# Side-chain replacements in a minibinder against mimecan

The starting design was a helical minibinder of 90 residues, modelled against mimecan, a small leucine-rich proteoglycan.

Target sequence: MPTCRRCVCLSGSVYCEEVTPEMSSVPALPKETAYLYARFNRIRRIRHQDFVDMAALKRIDLTGNLISEIEDGAFAKLPRLEELNLSENRLSRVPALPGRLLAFNGNSNQLRSQGKLTRLAYLYLGNNELTAVPQLPESLHVVHLHPGSGV

Starting design: MSEMIRQIEEMSGQLDEVLAEFLEVRRQHRAGEIGEKEAKRLKRKAGRKYFKVARKFQNFLEDEQPPPELDENVDALMDKAHKYAYIISN

Predicted complex (target, then binder):
């Protein structure tokens, strides 16, 4: 698996944190991957094919990349995805989220609205550019919307 | 066999050391002893140390191919590695 030469692959986990040479796109993942940690790279765009057929993914952490564009449906059909962390990127909108997602972290982006939210338990949208108090799903246990404030 | 157990225990201890380093940085930041920029730098440094140990574990599995008699030892280290990755990533 070429990805496991640049990244560390251990029993369904792939760790591509701050890799060299620079990672500018999501790497090919083993089909059984459950956990992807690809923080602090230079990924700019998420394409729909990046996660095609990744039926085992439960957690994706892309914190601290340069992501400004997510192709429609890139995350929405991931059947087991529970946590998606896109904090510290360049997003202007929340992507379409899969229905079973429990936690979405969009902190420190350029989001102007919460978008269409699924039934999440945890939502982090702090340090963004939200223009209105959003209507939030009743399922939420934790909500962070603005810099320096709690719920 | 005893050498493989020693290697597993060494990697387990190294993961413990990395987590302790990470948590101390978190404590210092929450206590106001270091600023956010320094905390971020030190947390990323701890993360790189984690990767070094995780790479060592990957190489151990590929090179040594531990026998089934060590499944409990390997599984315990795997569970620790996954748990600590989660903590360090959040």
């Amino acid at each position: 698996m070429p990805t496991c030469r640049r990244c560390v692959c251990l029993s369904g986990s792939v760790y591509c944190e701050e890799v060299t040479p620079e990672m500018s796109s999501v790497p090919a993942l083993p089909k059984e991957t459950a956990y992807l940690y690809a923080r602090f790279n230079r990924i700019r765009r998420i394409r729909h094919q990046d996660f095609v057929d990744m039926a085992a993914l439960k957690r994706i952490d892309l914190t601290g990349n340069l992501i400004s564009e997510i192709e429609d449906g890139a995350f929405a059909k991931l059947p087991r995805l529970e946590e998606l962390n896109l904090s510290e990127n360049r997003l202007s909108r929340v992507p379409a989220l899969p229905g079973r997602l429990l936690a979405f972290n969009g902190n420190s982006n350029q989001l102007r609205s919460q978008g269409k939210l699924t039934r999440l338990a945890y939502l982090y949208l702090g340090n963004n550019e939200l223009t209105a108090v959003p209507q939030l799903p009743e399922s939420l246990h934790v909500v962070h919307l603005h810099p320096g404030s709690g719920v | 066999m005893s050498e493989m157990i020693r290697q597993i225990e060494e990697m387990s201890g190294q993961l413990d050391e990395v987590l302790a380093e990470f948590l101390e940085v978190r404590r210092q930041h929450r206590a106001g002893e270091i600023g956010e920029k320094e905390a971020k730098r030190l947390k990323r440094k701890a993360g790189r140390k984690y990767f070094k140990v995780a790479r060592k574990f990957q190489n151990f599995l590929e090179d040594e191919q531990p026998p089934p008699e060590l499944d409990e030892n390997v599984d315990a280290l795997m569970d620790k590695a996954h748990k600590y990755a989660y903590i360090i990533s959040n």

All structures and statements about binding here come from computation, not experiment.

The binder met the target through its second and third helices. On helix 2, R44 and R48 formed salt bridges with target E18, and K40 with target E88. Y50 and F51 lay against target Y15, F57 covered target L10, and R55 and Q58 hydrogen-bonded to the target backbone near V8. On helix 3, M78 rested on target L10 and S11, H82 hydrogen-bonded to target S13, and A85, Y86 and S89 lay across target Y15, Y37 and R59.

Each design was built on, and compared with, the best so far, called the baseline. All replacements were in the binder.

## I88E

I88E was predicted to bind more tightly. Near the end of helix 3, isoleucine had only grazed target R39, whereas glutamate lay against it and formed a salt bridge. Binder S89 and N90 also gained hydrogen bonds to target D61 and R59, respectively. These gains apparently outweighed the nearby like charge of target E17. This design became the baseline.

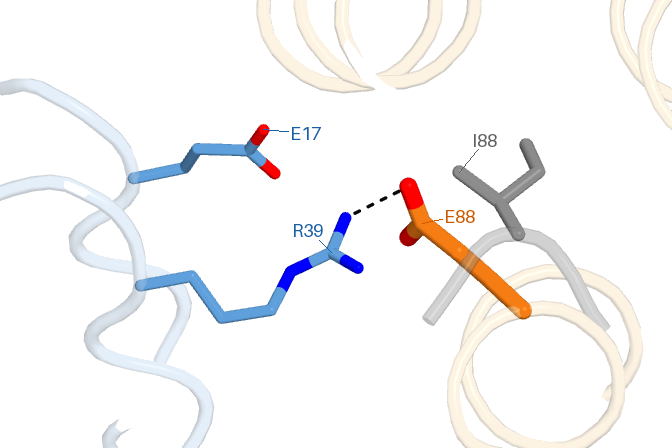
I88E beside target E17 and R39, with the old side chain in gray, the new one in orange and target residues in blue. Here and below, any dashes link polar atoms that lie close in one sampled model; the text counts only contacts that most of the models share.

## R48M+L61R

R48M+L61R ranked far worse. In helix 2, R48 had paired with target E18, while L61 had only brushed target L10. Methionine cannot form a salt bridge, and arginine put a charge near a hydrophobic residue. The complex could not be modelled reliably, however, and the effects could not be separated.

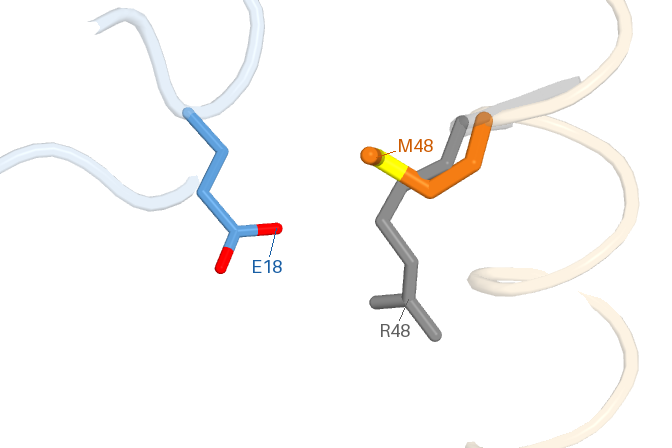
R48M with target E18.

## R44E

With R44E, predicted binding was far weaker. Glutamate still rested on target F40, as arginine had, but the salt bridge to target E18 was gone, along with the hydrogen bonds from binder S89 and N90. Reversing the charge beside an acidic residue probably turned attraction into repulsion.

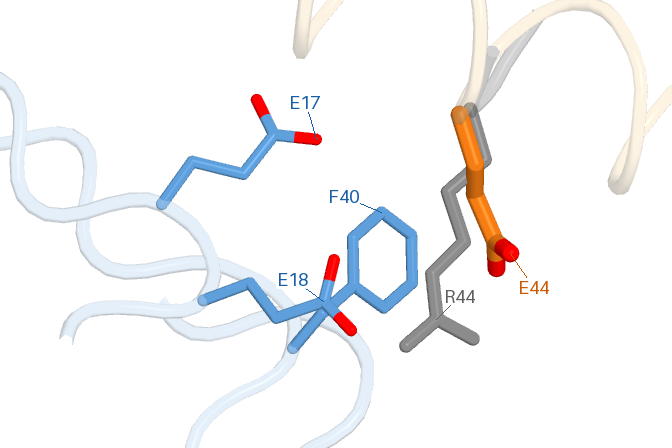
R44E with target E17, E18 and F40.

## H82D

H82D was a poorer predicted binder. In the baseline, this helix 3 histidine hydrogen-bonded to the backbone of target L10 and S11. Aspartate bonded to target S13 and Y15 instead, while binder S89 lost contact with target Y37 and N90 lost its bond to target R59. The new bonds seemingly did not repay those losses.

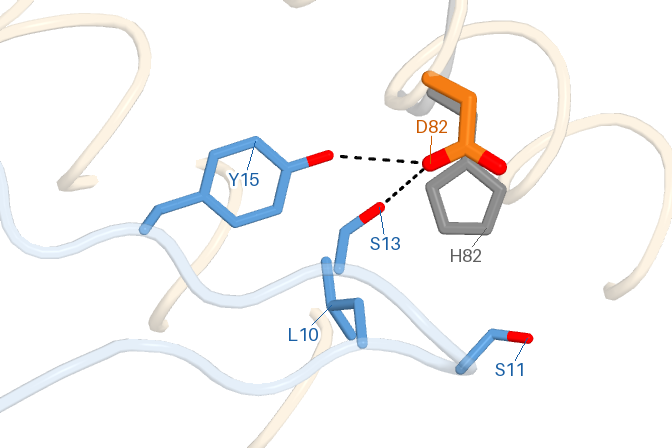
H82D with target L10, S11, S13 and Y15.

## R44K+L61A

R44K+L61A was predicted to bind far more weakly. Lysine kept the charge that had paired with target E18 but lacked arginine's broad guanidinium group, and alanine removed most of a side chain at the edge of target L10. No dependable binding arrangement emerged, and either replacement could have been responsible.

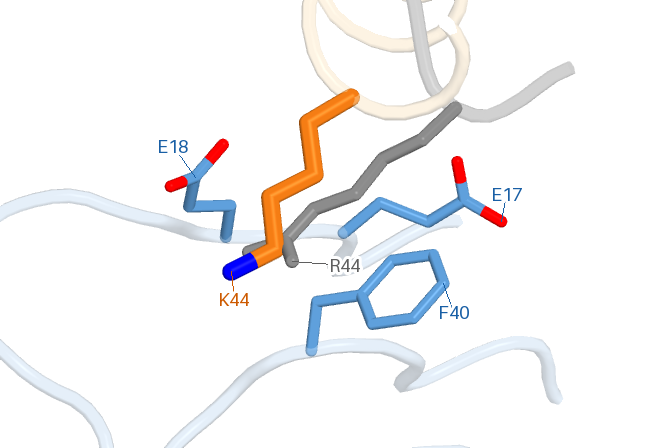
R44K with target E17, E18 and F40.

## R48N+A85D

The pair R48N+A85D ranked worse. Asparagine gave up the salt bridge to target E18 and found no lasting partner. On helix 3, alanine had sat against target Y15 and Y37; aspartate hydrogen-bonded to both and to target S13, but binder Y86 and S89 lost contacts. Extra hydrogen bonds did not guarantee a better prediction, although neither replacement was assessed alone.

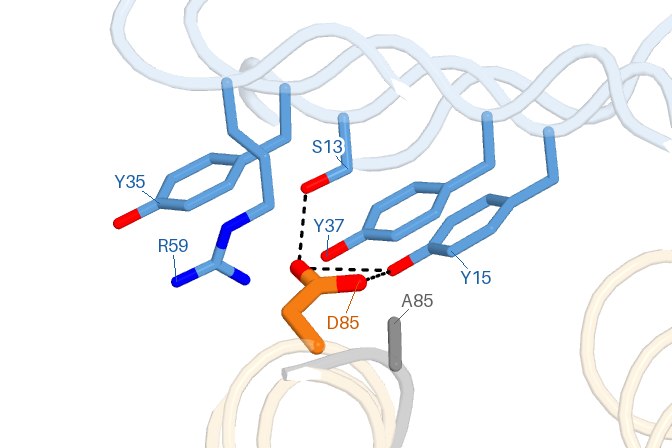
A85D with target S13, Y15, Y35, Y37 and R59.

## R48D

R48D was predicted to diminish binding. Aspartate made no persistent contact with the target, and binder N90 lost its bond to target R59. A short acidic side chain was probably a poor substitute for arginine opposite target E18.

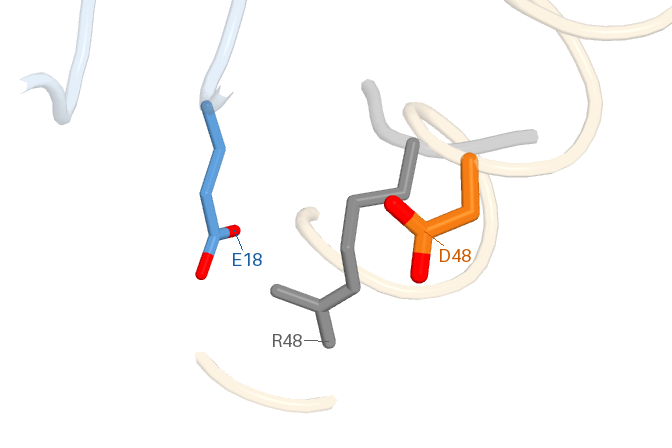
R48D with target E18.

## L61W

Predicted binding was much weaker with L61W. Tryptophan did not build on leucine's marginal contact with target L10, and made no consistent contact at all. Binder H82 lost its bond to the target L10 backbone, and N90 its bond to target R59. The bulky ring may have disturbed the binder's helices, but the contacts did not fully explain so large a drop.

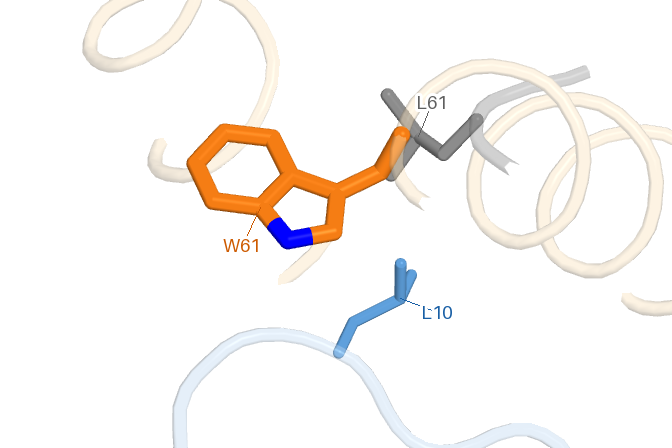
L61W with target L10.

## R48F

R48F also ranked worse. Phenylalanine lost the salt bridge to target E18 without settling against anything else, and binder S89 and N90 lost contacts. Because acidic and aromatic side chains both fell short here, the missing positive charge was the likeliest common cause.

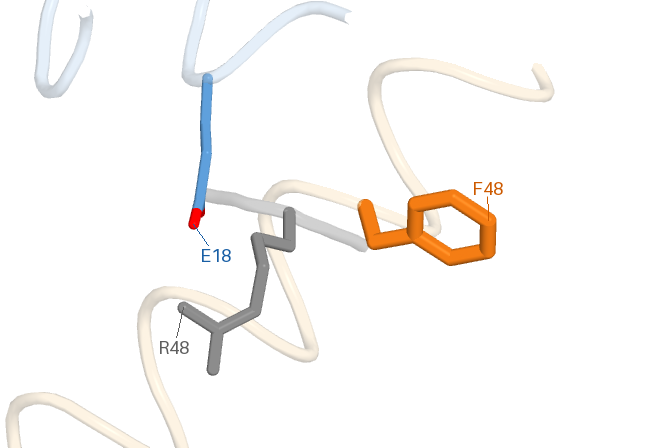
R48F with target E18.

## Q58N+M78I

Q58N+M78I was a far poorer predicted binder. From helix 2, Q58 had reached the backbone of target C4 and C9; from helix 3, M78 had covered target L10 and S11. Both new side chains had less reach, and isoleucine added a branch near the backbone. The complex was too uncertain to show which change mattered.

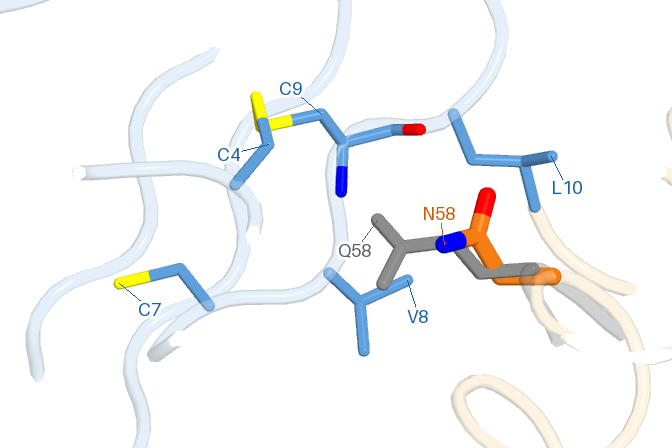
Q58N with target C4, C7, V8, C9 and L10.

## E36Q

E36Q left predicted binding essentially unchanged. Neither glutamate nor glutamine at this helix 2 position held a stable contact with the target, so the charge probably mattered little. The baseline remained the I88E design.

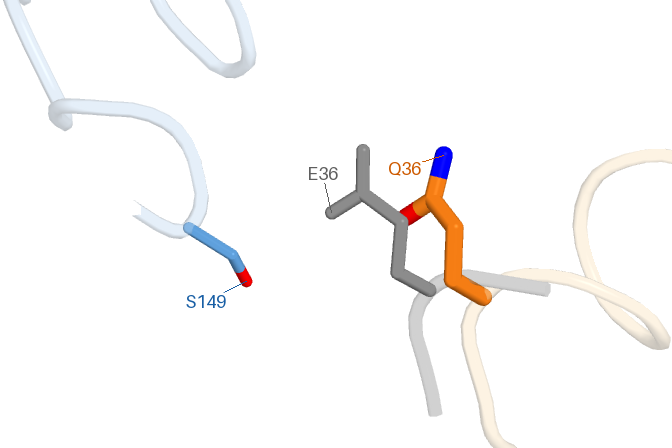
E36Q with target S149.

## M78Y

M78Y was predicted to bind more weakly. Tyrosine lay against target L10 and S11 just as methionine had, but nearby binder H82 lost its bond to the target L10 backbone. The rigid ring may have fitted this loop-and-strand surface less well than flexible methionine.

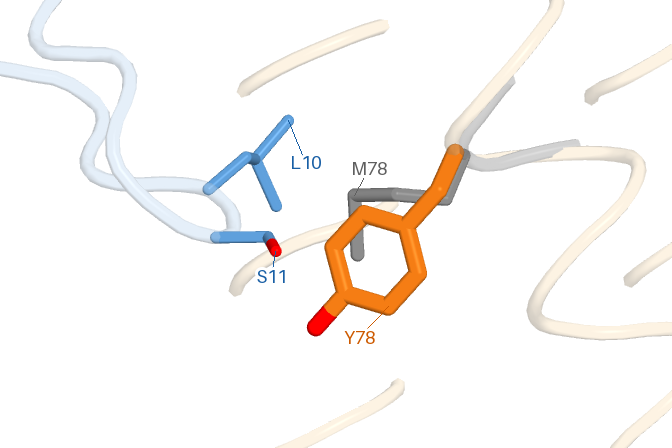
M78Y with target L10 and S11.

## Y50H+H82Q

Y50H+H82Q was predicted to boost binding greatly. Histidine 50 gave up tyrosine's hydrogen bond to target Y15 and only skimmed that residue. Position 82 left target L10 and S11: glutamine lay against target Y35 and hydrogen-bonded to target Y37, with a backbone hydrogen bond to target Y15. Binder F51 gained contact with target E17, while binder E88 no longer sat close to that like charge and now held target R39 through a backbone hydrogen bond.

The binder may have settled differently over the target's tyrosines, but neither replacement could be credited alone. Both were carried into the new baseline.

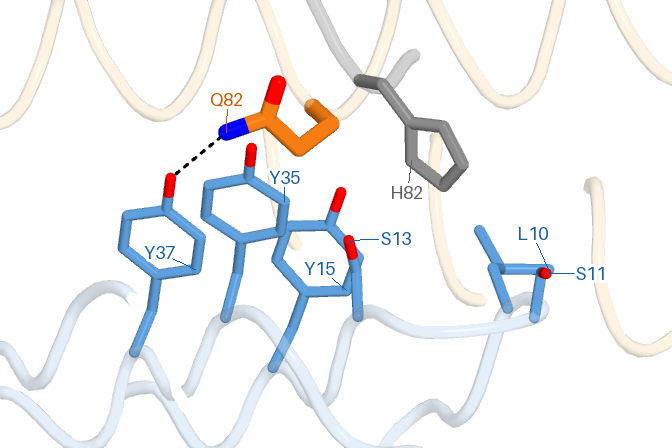
H82Q with target L10, S11, S13, Y15, Y35 and Y37.

## R44H

R44H ranked worse than this baseline. Histidine stayed against target F40 but offered target E18 only a hydrogen bond, and binder K40 lost its salt bridge to target E88. A shorter, mostly neutral side chain apparently could not match arginine's charge pairing.

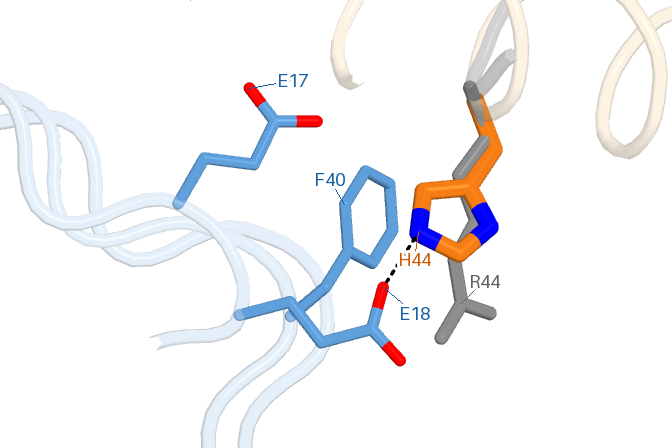
R44H with target E17, E18 and F40.

## Q82L

With Q82L, predicted binding fell sharply. Leucine touched target Y15 but lost glutamine's hydrogen bonds and its contact with target Y35, and binder Y86 let go of target E83. A restored salt bridge between binder E88 and target R39 did not compensate. Together with H82D, this suggested that the site suited a long, neutral, polar side chain.

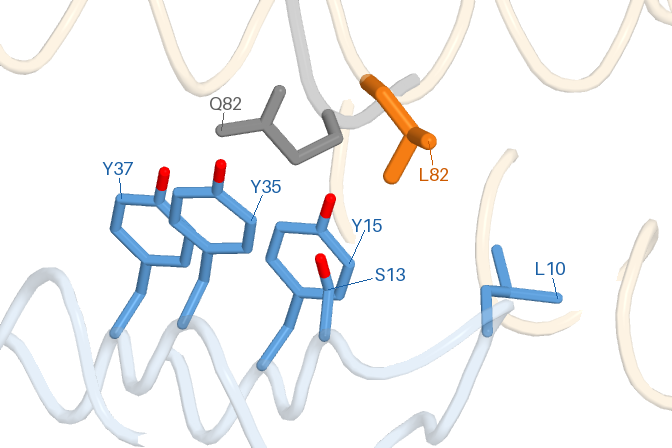
Q82L with target L10, S13, Y15, Y35 and Y37.

## E88L

E88L was a better predicted binder. In this baseline, binder E88 had held target R39 only through a backbone hydrogen bond, which leucine kept. Binder Q82 gained a hydrogen bond to target R59, S89 regained one to target D61 and H50 settled against target Y15, although K40 lost its salt bridge. Glutamate's earlier advantage over isoleucine may have depended on charge pairing that had since lapsed. This replacement was kept.

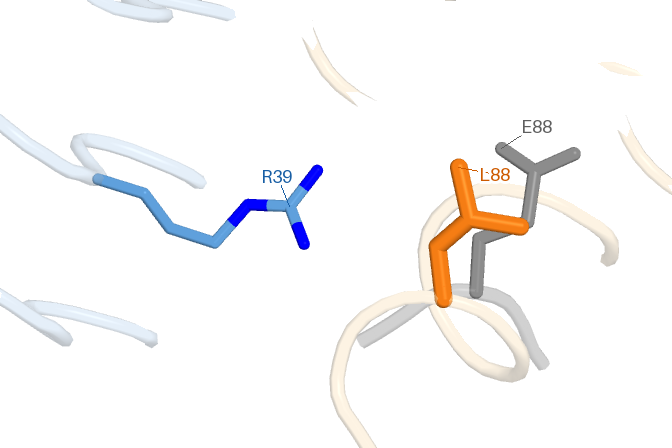
E88L with target R39.

## The final design

The best design overall carried Y50H+H82Q+I88L relative to the start. It was predicted to bind far more tightly than the starting design, and its interface was modelled with confidence.

Final design: MSEMIRQIEEMSGQLDEVLAEFLEVRRQHRAGEIGEKEAKRLKRKAGRKHFKVARKFQNFLEDEQPPPELDENVDALMDKAQKYAYILSN

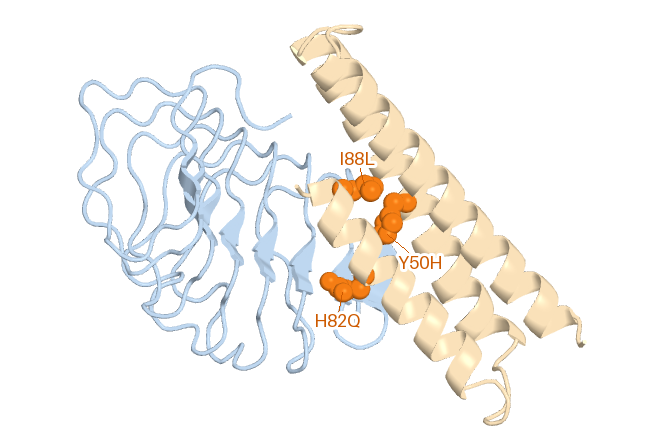
The final complex, with the target in pale blue, the binder in pale orange and side chains that differ from the start as orange spheres.

## What the predictions favored

On helix 2, the predictions favored arginine at binder positions 44 and 48, both paired with target E18. Acidic residues at either position, histidine at 44 and phenylalanine at 48 all ranked worse. Binder F51, A54 and F57 covered target V8, L10 and Y15, while R55 and Q58 bonded to the target backbone, although none of these was varied alone.

On helix 3, the favored residue at 82 was glutamine, introduced alongside H50, whose neutral amide could reach target Y37 and R59. Methionine was preferred to tyrosine at 78, and the best design kept a small alanine at 85 against target Y15 and Y37. The preference at 88 appeared to depend on context, with leucine favored once glutamate no longer formed a salt bridge with target R39.

The predictions argued against removing the positive charges facing target E18, placing leucine or aspartate at 82, and introducing tryptophan at 61, even though the original leucine there made little contact with the target.